# Fitting an antibody to a small heat shock protein domain

This site poses a mixed chemical problem. Its strands carry oily side chains that favor burial, charged ones that need water or a partner, and backbone groups available for hydrogen bonds. The target was an SHSP domain-containing protein from Methanosarcinaceae, and the binder an antibody Fv. All structures were computed, and every verdict on binding came from a prediction about the interface, not a measurement.

Target sequence: MVKMSPDIFSCSDDEGNLDIEIDMFGVKKENIELKMVEEGFFVRAKREETGVEYVGTYAFCCAVVPEKAVAKYVDGKLYVKVPYRESTETVDVKIQ

Starting antibody: VH: EVQLVESGGGLVQPGGSLRLSCATSGYTYSTNEYHWMRQAPGKGLEWVAGISELFGPKSYADSVKGRFTISVDKSKNTLYLQMNSLRAEDTAVYYCARGTQEEEEDDGELKIVWGQGTLVTVSS VL: DIQMTQSPSSLSASVGDRVTITCRASQDIDDVLNWYQQKPGKAPKLLIYYADSLQSGVPSRFSGSGSGTDYTLTISSLQPEDFATYYCQQGFLMKWTFGAGTKVEIK

The two are predicted to dock like this:
């Protein structure tokens, strides 16, 4: 089994999302494993007929919200959209 | 073919500064990661810092946070480690490493390539 | 941070012996686990990457196995040139951690 790094392209959109495109040509959707945390993601995908496995671990520069990630696989490309985490916590400041 | 050559080591007093360089060669992918490791005399390997080109994050071992800075100058294909406020426990051989595919035309095999190391001695 | 517990710290073996070295990660590292060999005065040499893939030019007597948190390096028939120190290293999300090392000595 030959392990390879997939080609990855990314950009941020106007709505505060990180858009990621991962080239996984020849991979069946059911063979894709994508795991994400605030700090990055891990991807693994076996291309059964060629003995190739795409694999990689990738750290983000800024935290994201993995619970809101959306992934779609179309024509050998994995498209992932995930919003950046922004601080929305409001704290009551006590006056002493 | 990827080759890494460290330089900039030497003798420095505690509290001093030193900048290590790591000249890299070969093909560069957007997913490259670069790392600095060190090994104190008679001790094991310790990771010091990392930088990724894909999204740009930098990461540091707790023992060096706030004192060391990793950076890459793409125009010179050179990785740097700026070491400030040096301490005796920073004495070690420092290695750089690059994690990437060797060449685009190869079978795409993942490869981690290390340099030969450069010695840093922090002593009065 | 991810801790790597490597065992044993040292072992004595004879040429031809089967040698097994283990590493345990403090959390799942998704097979992002490498094995290195280091001889005195030299830089570490990569043997195994992503848990079980043999680096080009490394003899087939070296093999890696494991998943999740538990990983193993095996040397099926120890040769004279294999007496060295071995390290595991996790690379999950760029923050590398090395095991403490295993010194393999001649008996």
């Amino acid at each position: 089994m030959v392990k390879m790094s997939p080609d990855i392209f990314s950009c941020s959109d106007d709505e505060g999302n990180l858009d990621i495109e991962i080239d996984m040509f020849g991979v069946k959707k059911e063979n894709i494993e994508l795991k994400m945390v605030e700090e990055g993601f891990f991807v693994r995908a076996k291309r059964e007929e060629t003995g190739v496995e795409y694999v990689g671990t990738y750290a983000f520069c800024c935290a994201v919200v993995p619970e809101k990630a959306v992934a779609k696989y179309v024509d050998g490309k994995l498209y992932v959209k995930v919003p950046y985490r922004e601080s929305t916590e409001t704290v009551d400041v006590k006056i002493q | 073919e990827v080759q890494l050559v460290e330089s900039g080591g030497g003798l420095v007093q505690p509290g001093g500064s030193l900048r290590l360089s790591c000249a890299t060669s070969g093909y560069t992918y957007s997913t490259n990661e670069y790392h600095w490791m060190r090994q104190a005399p008679g001790k094991g390997l310790e990771w010091v810092a990392g930088i990724s080109e894909l999204f740009g994050p930098k990461s540091y071992a707790d023992s060096v946070k706030g004192r060391f800075t990793i950076s890459v100058d793409k125009s010179k294909n050179t990785l740097y480690l700026q070491m400030n406020s040096l301490r005796a426990e920073d004495t070690a051989v420092y290695y750089c490493a690059r994690g990437t595919q060797e060449e685009e035309e190869d079978d795409g095999e993942l490869k981690i390539v290390w340099g030969q190391g450069t010695l840093v001695t922090v002593s009065s | 941070d991810i801790q790597m517990t490597q065992s044993p710290s040292s072992l004595s073996a004879s040429v031809g012996d089967r040698v097994t070295i283990t590493c345990r990660a403090s959390q799942d590292i998704d097979d992002v686990l490498n094995w290195y060999q280091q001889k005195p005065g030299k830089a570490p040499k990569l043997l195994i990457y992503y848990a079980d893939s043999l680096q080009s030019g490394v003899p087939s007597r070296f093999s890696g196995s494991g998943s999740g948190t538990d990983y193993t390096l095996t040397i099926s028939s120890l040769q004279p040139e294999d007496f060295a120190t071995y390290y595991c290293q996790q690379g999950f999300l760029m923050k590398w951690t090395f095991g403490a090392g295993t010194k393999v000595e001649i008996k």

Numbering is sequential along each chain. Antibody residues are marked heavy or light, and all others belong to the target.

At the start, heavy Phe55 lay against Ser10 and a hydrophobic patch of Leu18, Ile20, Phe41 and Phe60. Light Asp30, Asp31 and Asp52 formed salt bridges with the target's Lys35, Arg44 and Lys3, respectively.

## Around the target's lysines

The first round tried light S53Y, and the modelled interface deteriorated sharply. This CDR-L2 serine had hydrogen-bonded to Lys3, whereas tyrosine only rested against it. The ring may have been too bulky for this polar spot.

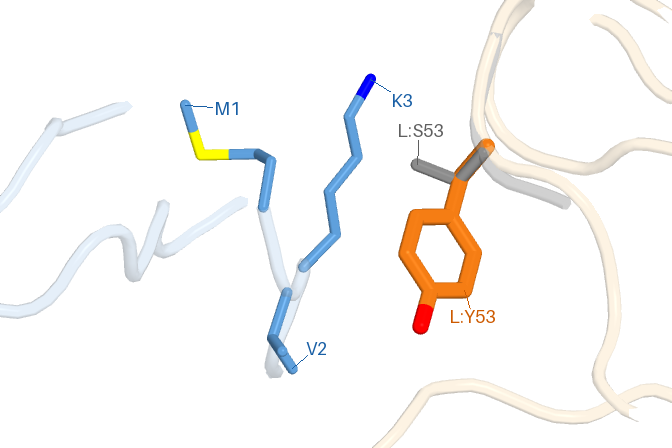
Light S53Y is shown with the old side chain gray, the new one orange, and target Met1, Val2 and Lys3 blue. Only one of the repeated predictions is pictured each time, with dashes for its possible hydrogen bonds; the text goes by what most predictions agree on, which may be fewer bonds.

With heavy G108F, in CDR-H3, the modelled interface deteriorated. Glycine had grazed Lys3, Met4 and Ser5. Phenylalanine found no lasting partner, and heavy Leu110 lost its packing against Lys3. The loop may have depended on glycine's small size or flexibility.

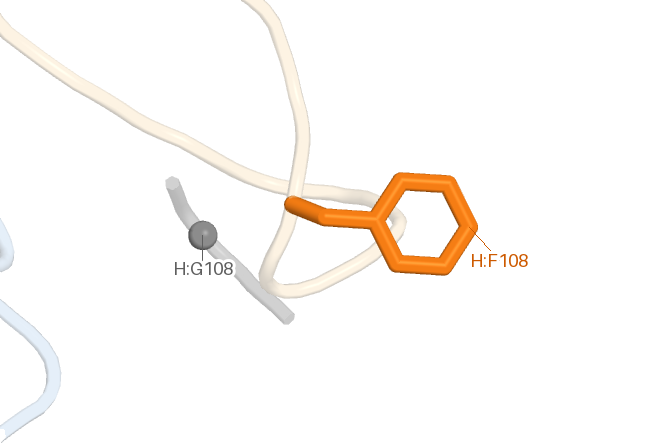
Heavy G108F is shown with the old binder laid onto the new pose and no target residue near enough to draw.

Light D30E improved the modelled interface and gave a new current lead. This CDR-L1 position kept its salt bridge to Lys35 and its contact with Phe42, remained near the like-charged Glu33, and gained a backbone hydrogen bond to Arg44. Glutamate's extra methylene perhaps let the loop settle without breaking the charge pair.

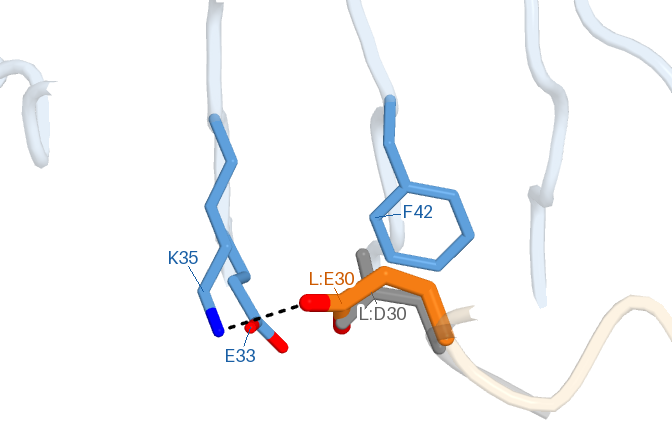
Light D30E appears beside target Glu33, Lys35 and Phe42.

The next round combined heavy F55L and G108L with light Y50L and D52N, and the modelled interface deteriorated severely. The mutations removed the ring on the hydrophobic patch, the CDR-H3 glycine, a tyrosine lying against Lys3 and Val55, and a charge paired with Lys3. The antibody could not be placed reliably, and no single mutation could be blamed.

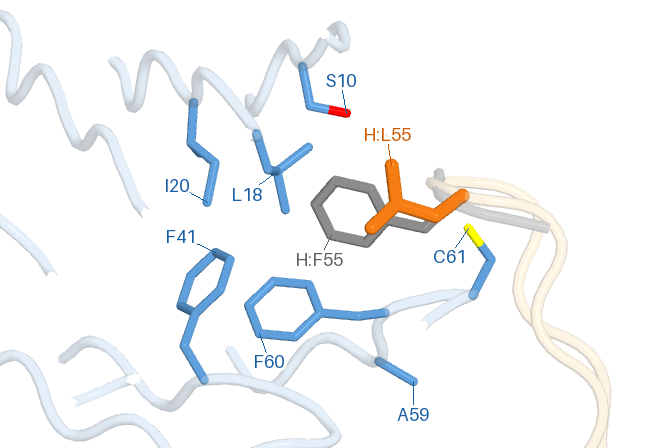
Heavy F55L is drawn among target residues including Leu18, Ile20, Phe41 and Phe60.

Light S53R made the modelled interface deteriorate steeply. Serine's hydrogen bond to Lys3 gave way to a complex too uncertain to interpret. Arginine might repel that lysine, but bulk would explain both this result and the tyrosine one.

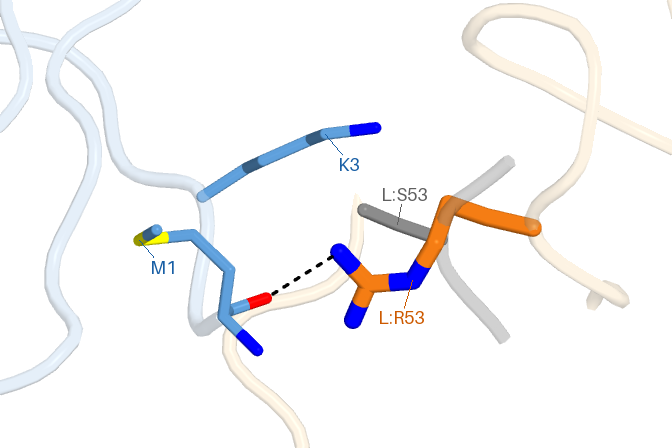
Light S53R appears with target Met1 and Lys3.

## CDR-H3 and the target's N-terminus

After heavy G99P, the modelled interface improved, and proline joined light Glu30 in the current lead. Neither glycine nor proline held a steady contact with the target. Elsewhere, heavy Gln101 gained packing against Met4, while light Tyr49 came to lie against Lys3 and hydrogen-bond to its backbone. Proline restricts backbone rotation, so it may have steadied CDR-H3 in a useful shape.

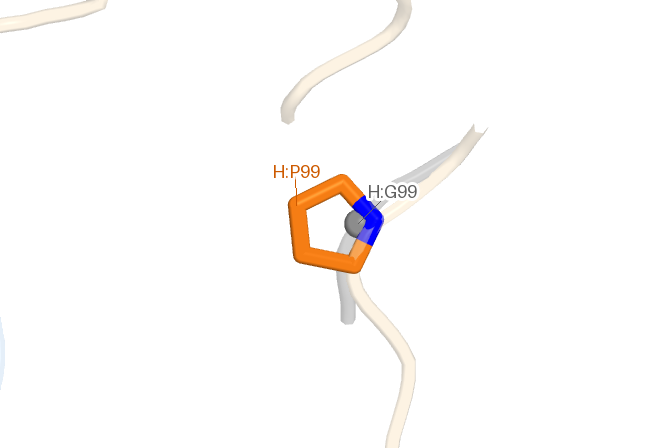
Heavy G99P is shown with no target residue close enough to draw.

Heavy E109H left the modelled interface about the same. Glutamate had brushed Val2 and Lys3, and histidine settled against Val2. Heavy Leu110 and light Tyr49, however, lost hydrogen bonds to the backbone of target Lys3, possibly cancelling the gain. Glutamate stayed.

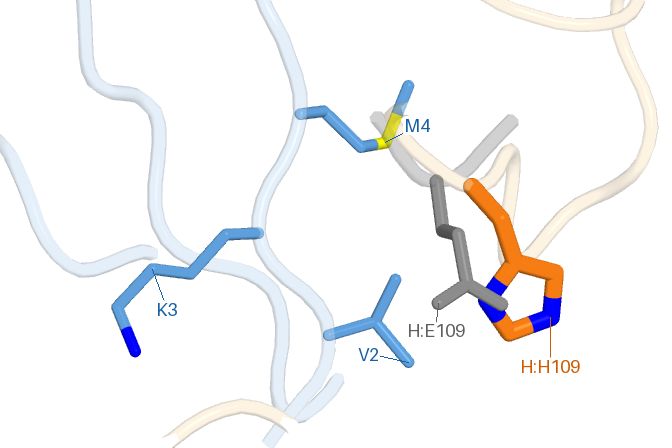
Heavy E109H appears beside target Val2, Lys3 and Met4.

## CDR-H2 and the light framework

Heavy F55H brought a large deterioration in the modelled interface. Phenylalanine had covered the hydrophobic patch, but histidine yielded no dependable arrangement. Its smaller, more polar ring was probably a poor match for those oily side chains.

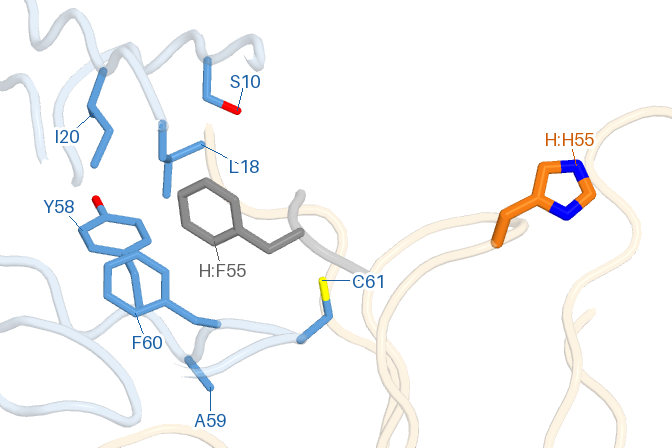
Heavy F55H is laid onto the earlier design's pose, near target Ser10, Leu18, Ile20 and Phe60.

The framework mutation light Y49H made little difference to the modelled interface and was not kept. Tyrosine's contacts with Lys3 vanished, as did the hydrogen bond from light Ser53, while heavy Ser30 gained packing and a backbone hydrogen bond with target Ser5. Some contacts with Lys3 thus seemed replaceable, which supported size as the problem at light position 53.

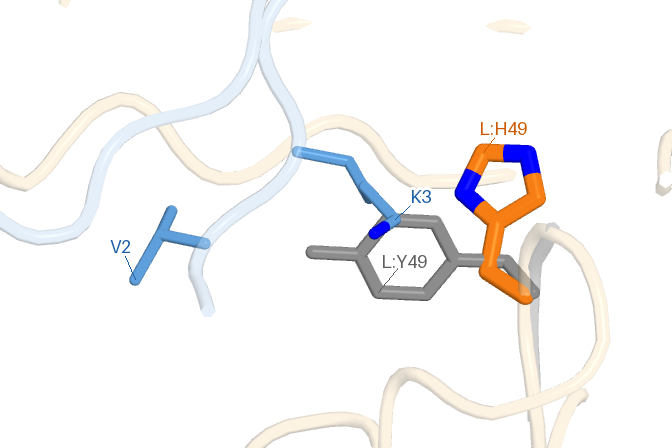
Light Y49H is drawn with target Val2 and Lys3.

When heavy F55V, P57V and L110M came together with light Y49W, the modelled interface deteriorated badly. The old residues had touched the hydrophobic patch, the stretch from Ala59 to Cys61, and Lys3 and Met4. No trustworthy placement emerged for the new ones. Losing heavy Phe55 was a plausible cause, though this round did not isolate it.

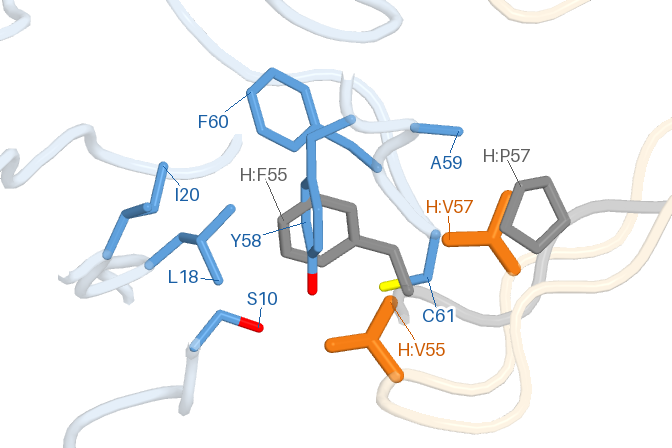
Heavy F55V and P57V appear with target residues including Leu18, Ile20, Ala59, Phe60 and Cys61.

Heavy P57I was tried alone, and the modelled interface deteriorated. Proline had lain against Ala59, Phe60 and Cys61, but isoleucine reached only Cys61. Heavy Phe55 also lost contact with target Ile20, and light Leu93 with target Phe41, suggesting that the branched side chain shifted the fit.

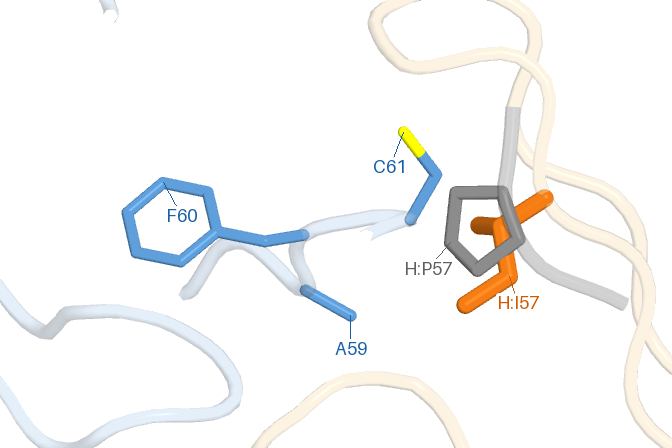
Heavy P57I is shown beside target Ala59, Phe60 and Cys61.

Another round combined heavy S52N, P57S and Q101N with light V32A. The modelled interface improved, and all four entered the current lead. Heavy Ser57 gave up Cys61 but kept Ala59 and Phe60, adding a hydrogen bond to the Ala59 backbone that proline could not donate. Heavy Asn101 retained the Met4 contact and the bond to the Ser5 backbone, and now also packed against Ser5.

Heavy Asn52 skimmed Tyr58, where serine had had no steady contact. Light Ala32 lost valine's hold on Phe42 and only grazed Thr57. Elsewhere, heavy Leu54 traded Tyr58 for Phe9 and Ser10, heavy Phe55 gained Ile8, and light Glu30 lost its bond to Arg44. CDR-H2 may have seated better, but no mutation could be credited alone.

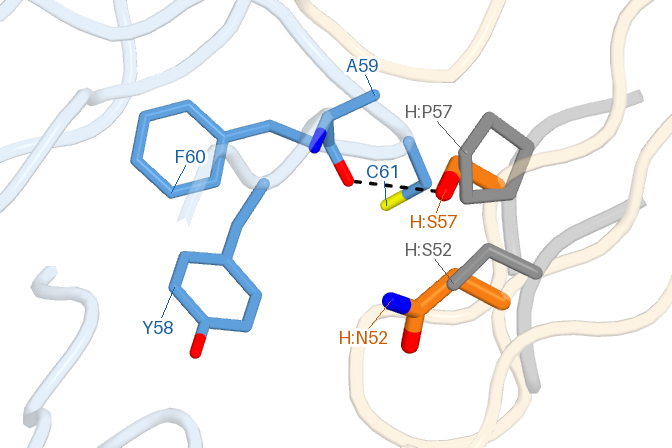
Heavy P57S and S52N appear with target Tyr58, Ala59, Phe60 and Cys61.

## Side chains of CDR-H3 and CDR-L3

The modelled interface held steady with heavy D107E, so aspartate remained. Both acids formed a salt bridge with Arg47 and leaned on Val52, suggesting that the charge pair tolerated either length.

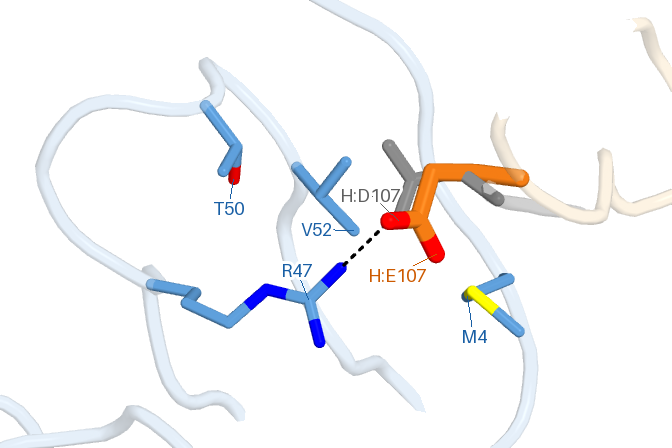
Heavy D107E is drawn with target Met4, Arg47, Thr50 and Val52.

Heavy E109W left the modelled interface essentially unchanged and was dropped. Glutamate by now rested against Val2, whereas tryptophan only brushed Val2, Lys3 and Met4, and heavy Asp107 lost contact with Val52. The large ring apparently found nowhere to bury itself.

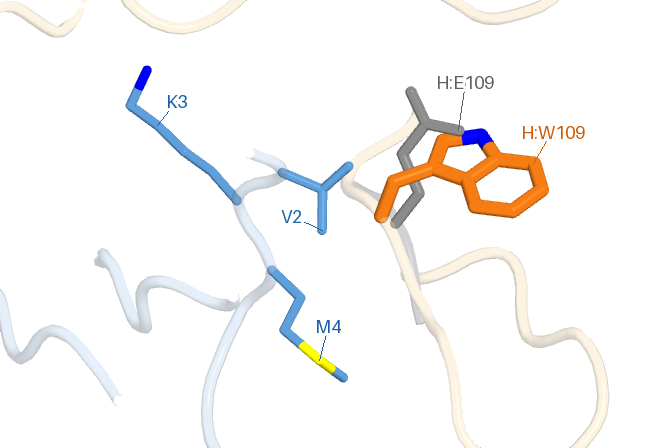
Heavy E109W appears beside target Val2, Lys3 and Met4.

With light F92L, the modelled interface stayed roughly level, and the current lead stood. Leucine fitted against Phe42 and Thr57, which phenylalanine had scarcely reached, and its CDR-L3 neighbors gained contacts. But heavy Phe55 lost Ile8, and light Glu30 no longer packed against Lys35, perhaps offsetting those gains.

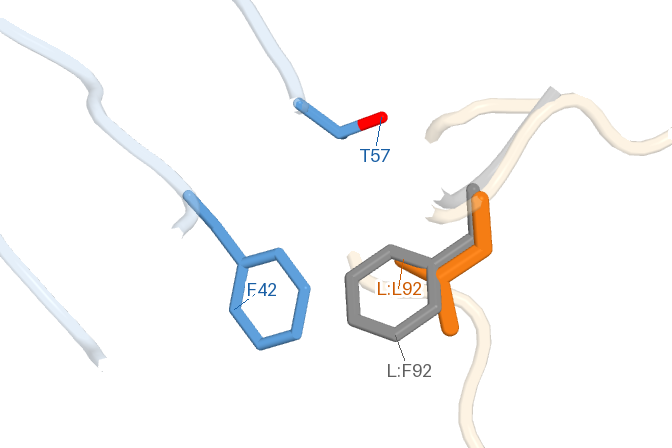
Light F92L is shown with target Phe42 and Thr57.

## The whole interface

The best design carried heavy S52N, P57S, G99P and Q101N with light D30E and V32A. Its interface was confidently modelled and greatly improved over the start.

Final antibody: VH: EVQLVESGGGLVQPGGSLRLSCATSGYTYSTNEYHWMRQAPGKGLEWVAGINELFGSKSYADSVKGRFTISVDKSKNTLYLQMNSLRAEDTAVYYCARPTNEEEEDDGELKIVWGQGTLVTVSS VL: DIQMTQSPSSLSASVGDRVTITCRASQDIEDALNWYQQKPGKAPKLLIYYADSLQSGVPSRFSGSGSGTDYTLTISSLQPEDFATYYCQQGFLMKWTFGAGTKVEIK

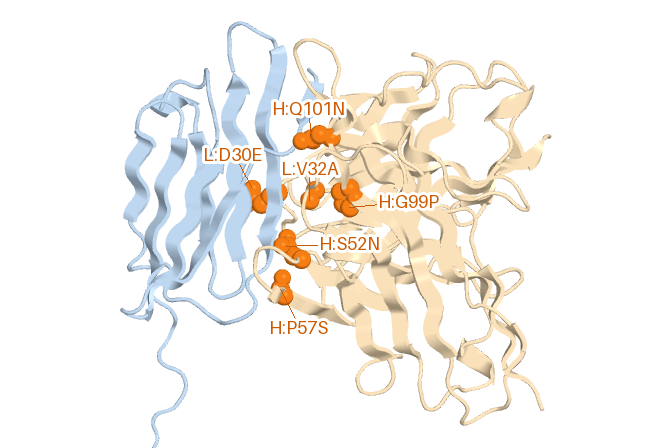
The final complex shows the target in pale blue and the binder in pale orange, with side chains that differ from the start as orange spheres.

The predictions favored a large, nonpolar ring at heavy position 55, supported by heavy Leu54, over the patch around target Leu18, Ile20, Phe41 and Phe60. They favored acids at light 30, 31 and 52 and heavy 107, facing target Lys35, Arg44, Lys3 and Arg47. Proline suited heavy 99, and small polar residues at heavy 57 and 101 bonded to the target's backbone, though their benefit was seen only within a group of mutations.

Rings at heavy 109 bought no predicted gain. The changes to avoid, by these predictions, were bulky residues at light 53 or heavy 108, isoleucine at heavy 57, and a smaller, more polar replacement for heavy Phe55.